Scientist: The target is a DUF2383 domain-containing protein from Oceanospirillum: MLLDEPSAALSELIEALHESLDDYQDNLQRLHHDEIAEEFNGAMNTRCQLVSQLEQDAERYLHLRPRAADSDREDFHHLWSKLKSLVIDEQHILLQERAEQERHLISLTARCQSYDYPQLIIGQLEQLHQHLTDQLKQIKTFQQST

The starting minibinder is: SREEALRFFFDRVRAFIARDIVRIREKRDAKNNAEESDEHYAAQDENNAIGRFERGMRKFAAIYRKVVQ

Backbone model:
Amino acid sequence: MLLDEPSAALSELIEALHESLDDYQDNLQRLHHDEIAEEFNGAMNTRCQLVSQLEQDAERYLHLRPRAADSDREDFHHLWSKLKSLVIDEQHILLQERAEQERHLISLTARCQSYDYPQLIIGQLEQLHQHLTDQLKQIKTFQQST
Amino acid sequence: SREEALRFFFDRVRAFIARDIVRIREKRDAKNNAEESDEHYAAQDENNAIGRFERGMRKFAAIYRKVVQ
């Protein structure tokens, strides 16, 4: 059986949001700037709350199972880290990675917003979109100052 | 050399993609056998695995462009 388009889009968005939290945690281990790290921690906390709410309502109303606590991590993550080590300016590439991932998350969120969902999910998608847009603006500010 | 390192990396990425596809199929088959009455969750798992692969390739293409430029 295939998921309908709204459920497939929302499931992909939720999975991508979880990946972004994992990626932020990896970035925090490599950042050298305390101001940027503090902002990333705040953004991670906000995103964790939004994803949790969205995931709960996606389970309740769309019967989408939440991400398992010990989901398999792909070996691709290790290859990705090795590729990043080939770049001379690691701090610059971390910020660019964040900006590109935020843009992608915004596009996934906008795709979801084109579908009809229960009103609670619609509201959560609006809050999420604002959070992602605000975070992208902040990342661009850091890119200009570093 | 830098080109040789990138060639090695691309060859490893191709091998990883092939193995990742095999892993996706194996997980789907095992899930279907163990949860045959829950086709909705199996469809969700397959959708998520495809999405993870596509997002991984997007990340790879983005950094490859920077390294080549």

Colleague: All the structures and binding outcomes here are computed, not measured.

Scientist: The first trial changes the binder's I to W at position 63. Does it hold onto the target as well as before?

Colleague: Yes, about as well, by prediction. On the binder's second helix, I63 rests against the target's W80, L83, K84 and I93. The bulkier tryptophan keeps W80 and K84 but trades the others for V87, apparently an even exchange. The starting design remains the parent, meaning the best so far and the basis for the next replacement.

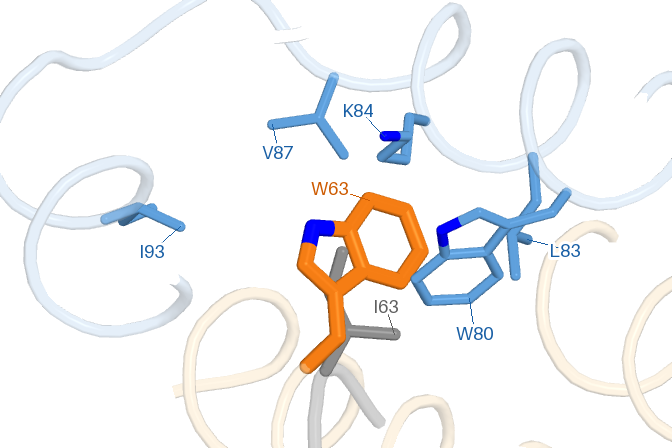
I to W at binder position 63, with the old side chain gray, the new one orange, and target residues W80, L83, K84, V87 and I93 blue. In every panel, a dashed line is a polar contact in that particular model; the text goes by what most predictions agree on, which may be fewer bonds.

Scientist: With R to K at position 52, is binding stronger or weaker?

Colleague: Neither; it is predicted to be about equal. Arginine forms a salt bridge with the target's E15, whereas lysine lies against the target's F76. That bridge seems dispensable, or the new packing makes up for it.

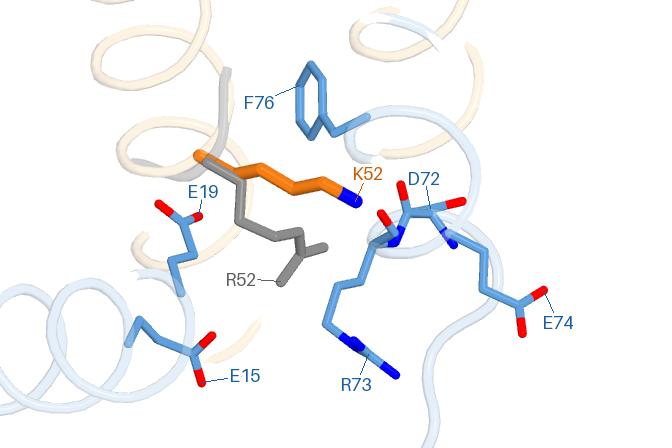
R to K at position 52, with target residues E15, E19, D72, R73, E74 and F76.

Scientist: Does K to R at position 27 undermine what the parent does well?

Colleague: No, it keeps pace in the predictions. This lysine on the first helix only grazes the target's D72, and arginine finds no lasting partner, so little seems at stake.

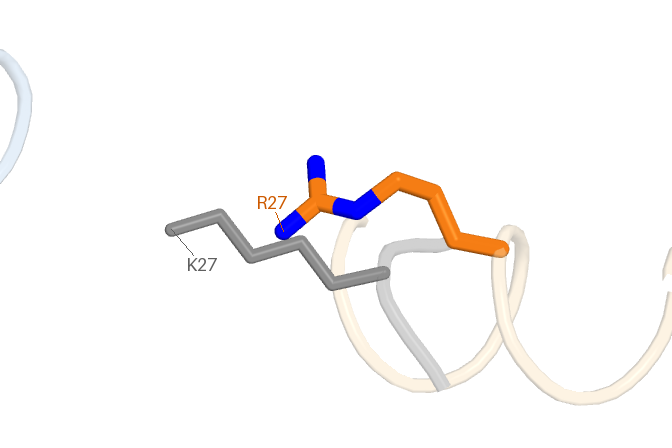
K to R at position 27, with the old binder laid onto the new pose and no target residue near enough to draw.

Scientist: What does R to E at position 55 do to binding strength?

Colleague: Predicted binding strength decreases. The binder's R55 forms salt bridges with the target's E12 and E19 and lies against E15, A16 and H104. Glutamate would bring a negative charge to this acidic patch, so repulsion is a likely cause, though the variant cannot be placed reliably enough to show it. R55 stays.

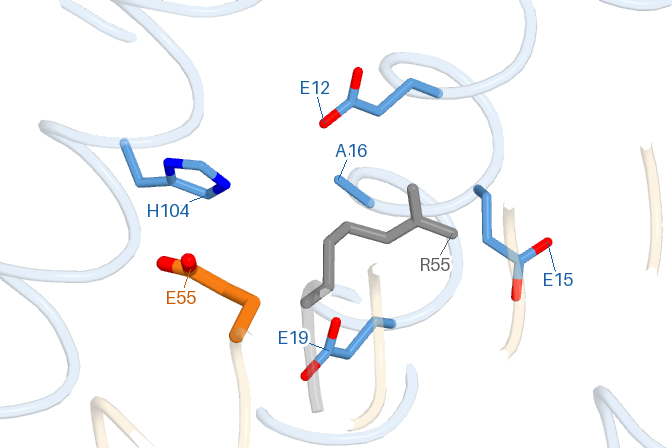
R to E at position 55, with target residues E12, E15, A16, E19 and H104.

Scientist: Does Q to M at position 44 reduce affinity?

Colleague: Yes, computed affinity seems to decrease. The binder's Q44 fits against the target's L64 and R65 and hydrogen-bonds to the backbone of R65. Methionine lacks the amide for that bond, which may explain the loss, but its own placement is uncertain. The parent keeps glutamine.

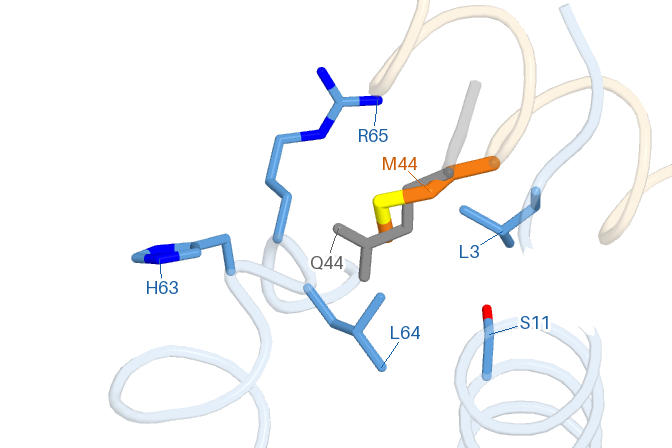
Q to M at position 44, with target residues L3, S11, H63, L64 and R65.

Scientist: Is N to D at position 48 likely to harm binding?

Colleague: No, it is predicted to be neutral. Like asparagine, aspartate hydrogen-bonds to the target's S11 and touches E15. It also puts a negative charge beside that glutamate, with no evident net cost.

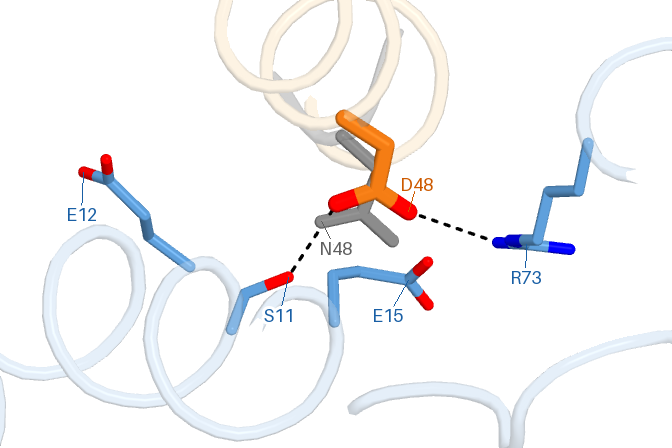
N to D at position 48, with target residues S11, E12, E15 and R73.

Scientist: After K to R at position 59, does the binder hold on as well?

Colleague: Yes, the modelled hold is much the same. Either side chain pairs with the target's D23 and leans on W80. Arginine adds a salt bridge to the target's E19 but also approaches its positive K84, and those effects may cancel.

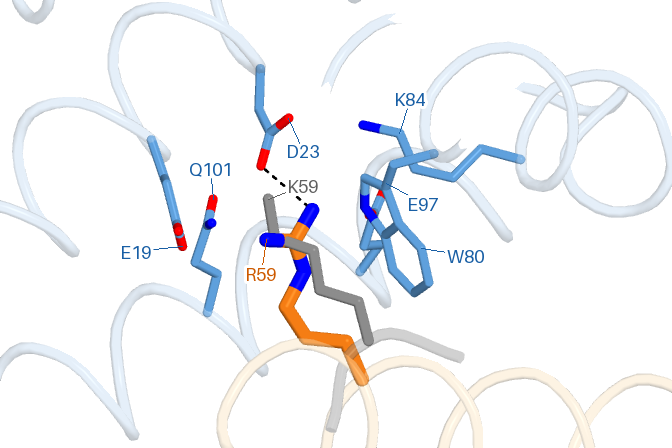
K to R at position 59, with target residues E19, D23, W80, K84, E97 and Q101.

Scientist: Which word fits A to M at position 43, stronger or weaker?

Colleague: Neither, as predicted binding is about equal. Alanine already meets L2 and L3 at the start of the target chain, and the longer methionine reaches M1 too. Chain ends are often mobile, so that extra contact may be worth little.

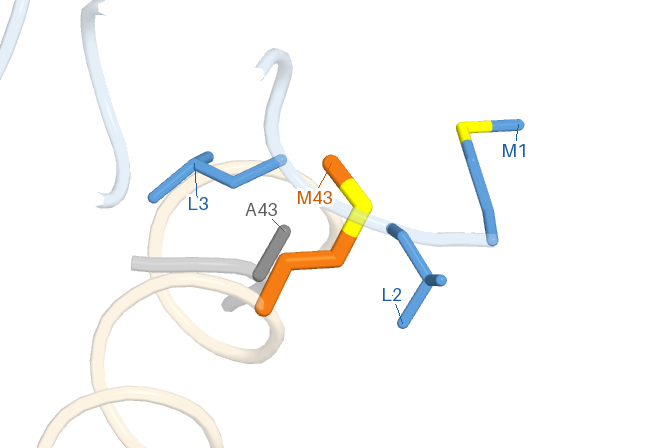
A to M at position 43, with target residues M1, L2 and L3.

Scientist: Does E to A at position 39 undermine the parent's binding?

Colleague: No, it is expected to keep pace. Glutamate and alanine each merely brush the target's M1, suggesting that the acidic side chain contributes little in this parent.

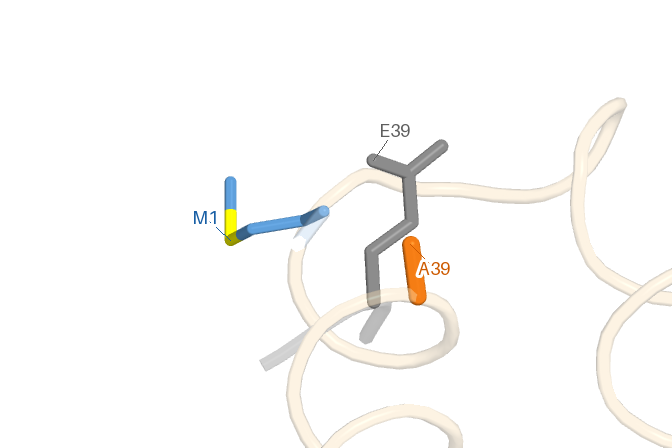
E to A at position 39, with target residue M1.

Scientist: How does A to G at position 5 affect binding strength?

Colleague: Computed strength is essentially unaffected. Alanine, early in the first helix, hardly reaches the target's L86, and glycine makes no stable contact. Glycine can destabilize a helix, but no penalty shows here. The parent is still the starting design.

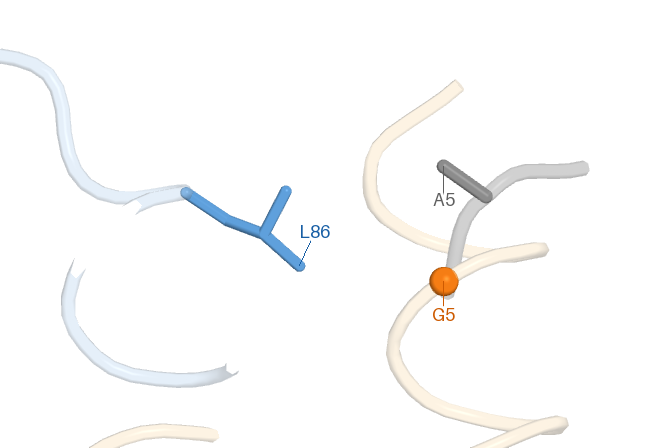
A to G at position 5, with target residue L86.

Scientist: Does A to F at position 62 reduce affinity?

Colleague: No, predicted affinity rises by a large margin. Late in the second helix, alanine scarcely reaches the target's E100, while phenylalanine spreads across I93, Q96, E97 and E100. The ring probably fills unused space against the isoleucine and the carbon portions of the polar side chains. Nearby, the binder's R65 gains a salt bridge to the target's E100, and the binder's K66 a hydrogen bond to Q96. This variant becomes the parent.

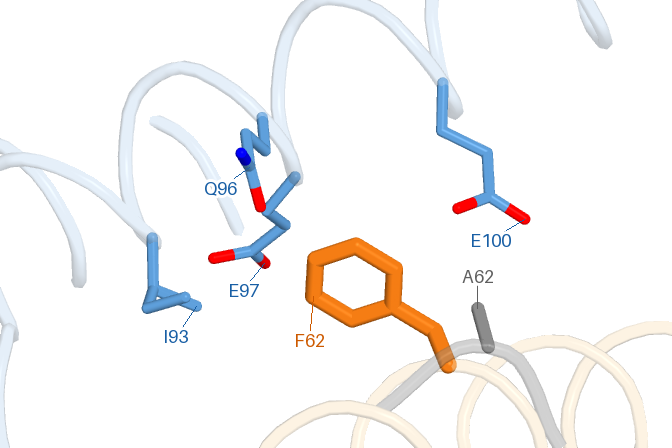
A to F at position 62, with target residues I93, Q96, E97 and E100.

Scientist: Is F to H at that same position likely to be harmful?

Colleague: Yes, the prediction is that it harms binding. Phenylalanine's broad packing gives way to glancing contact with the target's Q96 and E97, and the binder's R65 loses its bridge to E100. Histidine is aromatic too, but smaller and more polar, so the site seems to prefer a large nonpolar surface. F62 stays.

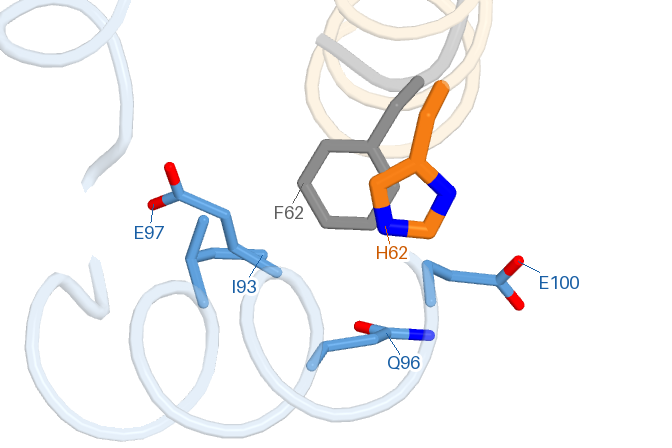
F to H at position 62, with target residues I93, Q96, E97 and E100.

Scientist: With R to V at position 58, does the binder still hold on as well?

Colleague: No, it is predicted to hold less well. Arginine lies against the target's H104, while valine keeps no regular contact. The binder's K59 also loses a salt bridge to the target's E19. Valine may be too short, and its branching close to the backbone suits helices poorly. The parent keeps R58.

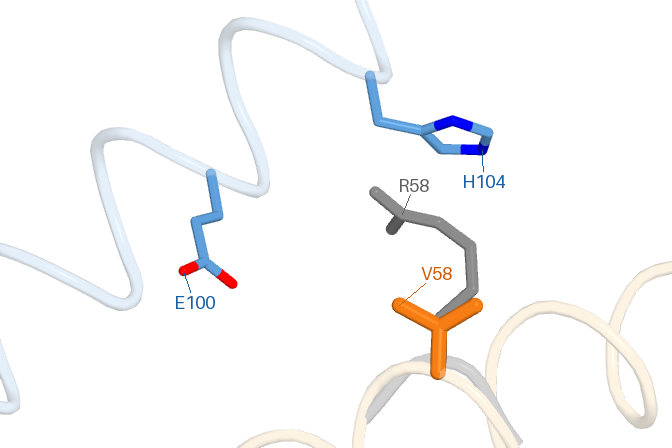
R to V at position 58, with target residues E100 and H104.

Scientist: Does L to A at position 6 make binding stronger or weaker?

Colleague: Neither; the computed result is about level. In this parent, leucine only skims the target's L83, and alanine skims L83 and L86, so there is apparently little packing to lose. The replacement is not carried forward.

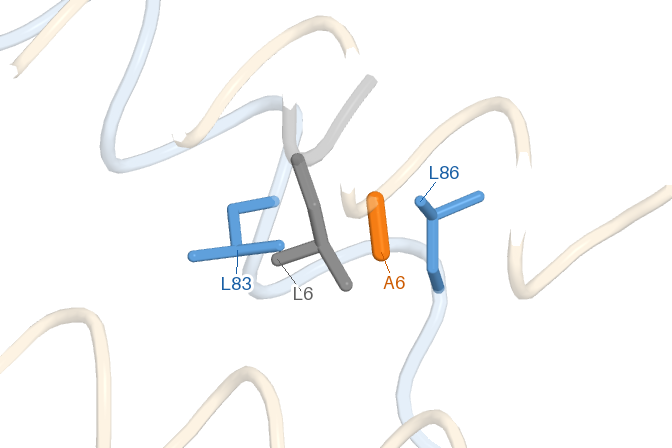
L to A at position 6, with target residues L83 and L86.

Scientist: Does D to Y at position 20 undermine what the parent already has?

Colleague: No, it builds on it, with a large predicted gain. Aspartate on the first helix sits near the target's D72, negative beside negative. Tyrosine packs against D72 instead, and the binder's R23 now meets it too. The binder's F8 and F16 also gain contact with the target's L86 and L79, respectively. Relief of repulsion and added packing may each help, and this trial cannot separate them. The new parent carries Y20 and F62.

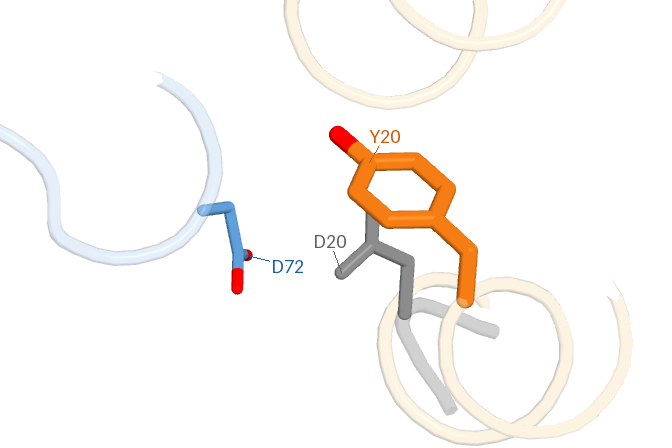
D to Y at position 20, with target residue D72 and the old binder laid onto the new pose.

Scientist: What is the impact of K to V at position 66?

Colleague: Modelled binding strength decreases. Near the end of the second helix, lysine touches the target's V87 and hydrogen-bonds to Q96. Valine meets the target's I93 instead, which apparently does not make up for lysine's reach and polar tip. K66 stays.

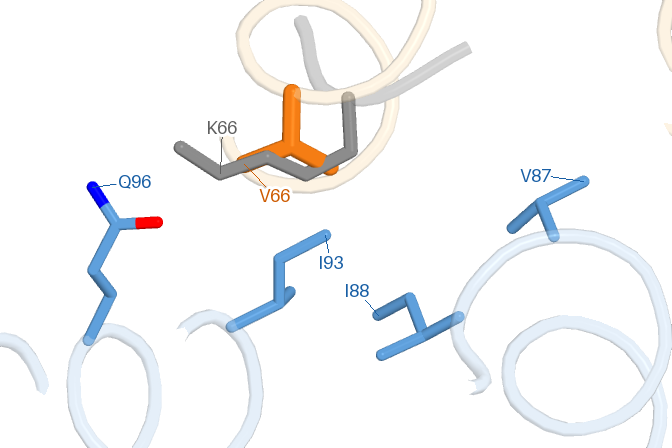
K to V at position 66, with target residues V87, I88, I93 and Q96.

Scientist: Does R to L at position 58 lower affinity?

Colleague: No, predicted affinity seems steady. Leucine rests on the target's H104 as arginine does. Since valine loses that contact and fares worse in the earlier parent, reaching H104 seems to matter more than positive charge. The parent is unchanged.

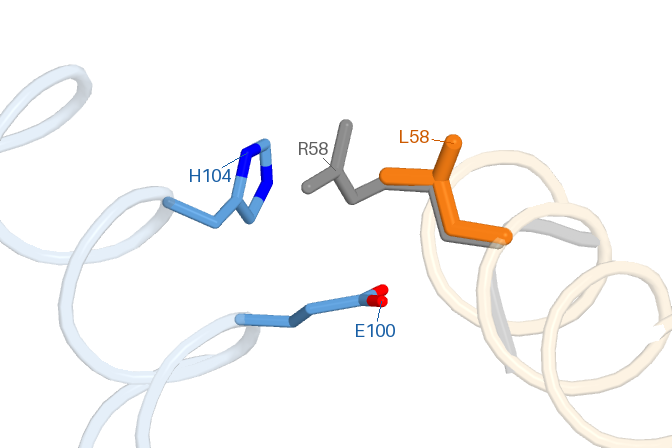
R to L at position 58, with target residues E100 and H104.

Scientist: Is N to H at position 48 likely to hurt binding?

Colleague: No, it is expected to be neutral. Histidine preserves asparagine's hydrogen bond to the target's S11 and its contact with E15. Neighbouring contacts shift without clear benefit, so N48 stays.

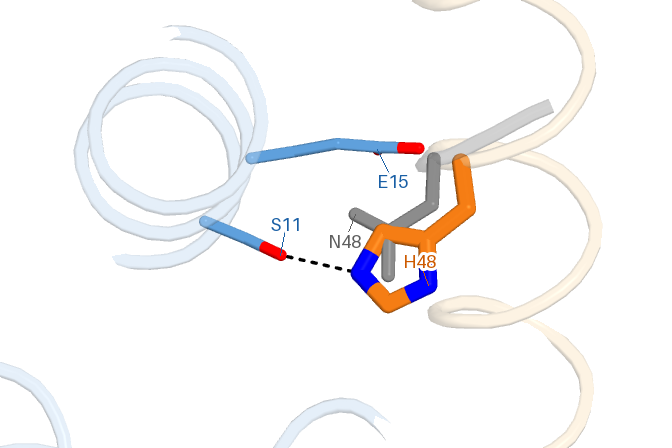
N to H at position 48, with target residues S11 and E15.

Scientist: And with N to D at position 48 in the current parent, does the binder hold on as well?

Colleague: Yes, about as well in the predictions. Aspartate again retains the bond to the target's S11, despite the like charge of E15 nearby. Every residue tried here makes that bond, which may be why they perform alike.

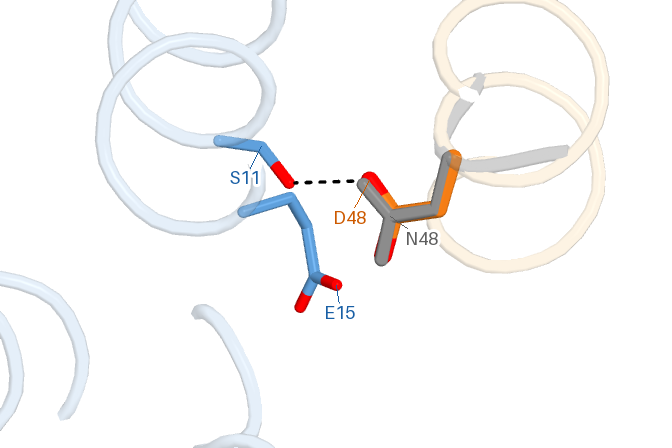
N to D at position 48, with target residues S11 and E15.

Scientist: Which design ranks best overall?

Colleague: The one with A to F at position 62 and D to Y at position 20, which has a confidently modelled interface and is predicted to bind far better than the start: SREEALRFFFDRVRAFIARYIVRIREKRDAKNNAEESDEHYAAQDENNAIGRFERGMRKFAFIYRKVVQ

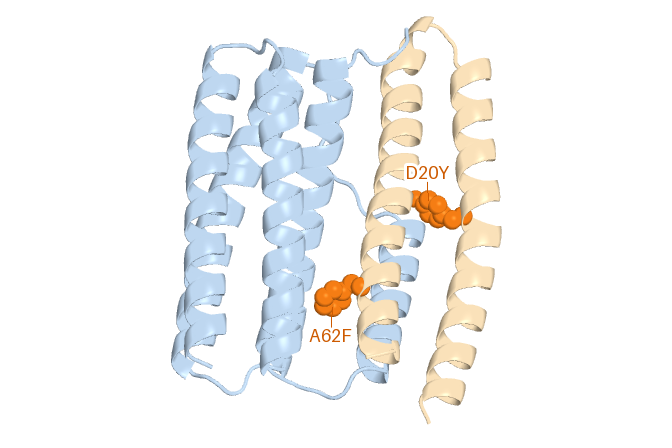
The whole final complex, with the target pale blue, the binder pale orange, and side chains that differ from the start as orange spheres.

Scientist: So what does this target want from a binder?

Colleague: The predictions favor a large nonpolar ring at binder position 62, against the target's I93, Q96 and E97, and an uncharged aromatic such as tyrosine at 20, beside the target's D72. Along the second helix, they favor glutamine at 44 to bond with the target's backbone, arginine at 55 for its E12 and E19, a side chain at 58 long enough to reach its H104, and lysine at 66 for its Q96. The binder's F16, F60 and I63 cover the target's hydrophobic F76, L79, W80 and L83, though only 63 is varied here. Binder position 48 accepts several hydrogen-bonding residues, and 52 and 59 take lysine or arginine.

They disfavor acidic residues at binder positions 20 and 55, methionine at 44, alanine or histidine at 62, and valine at 58 or 66.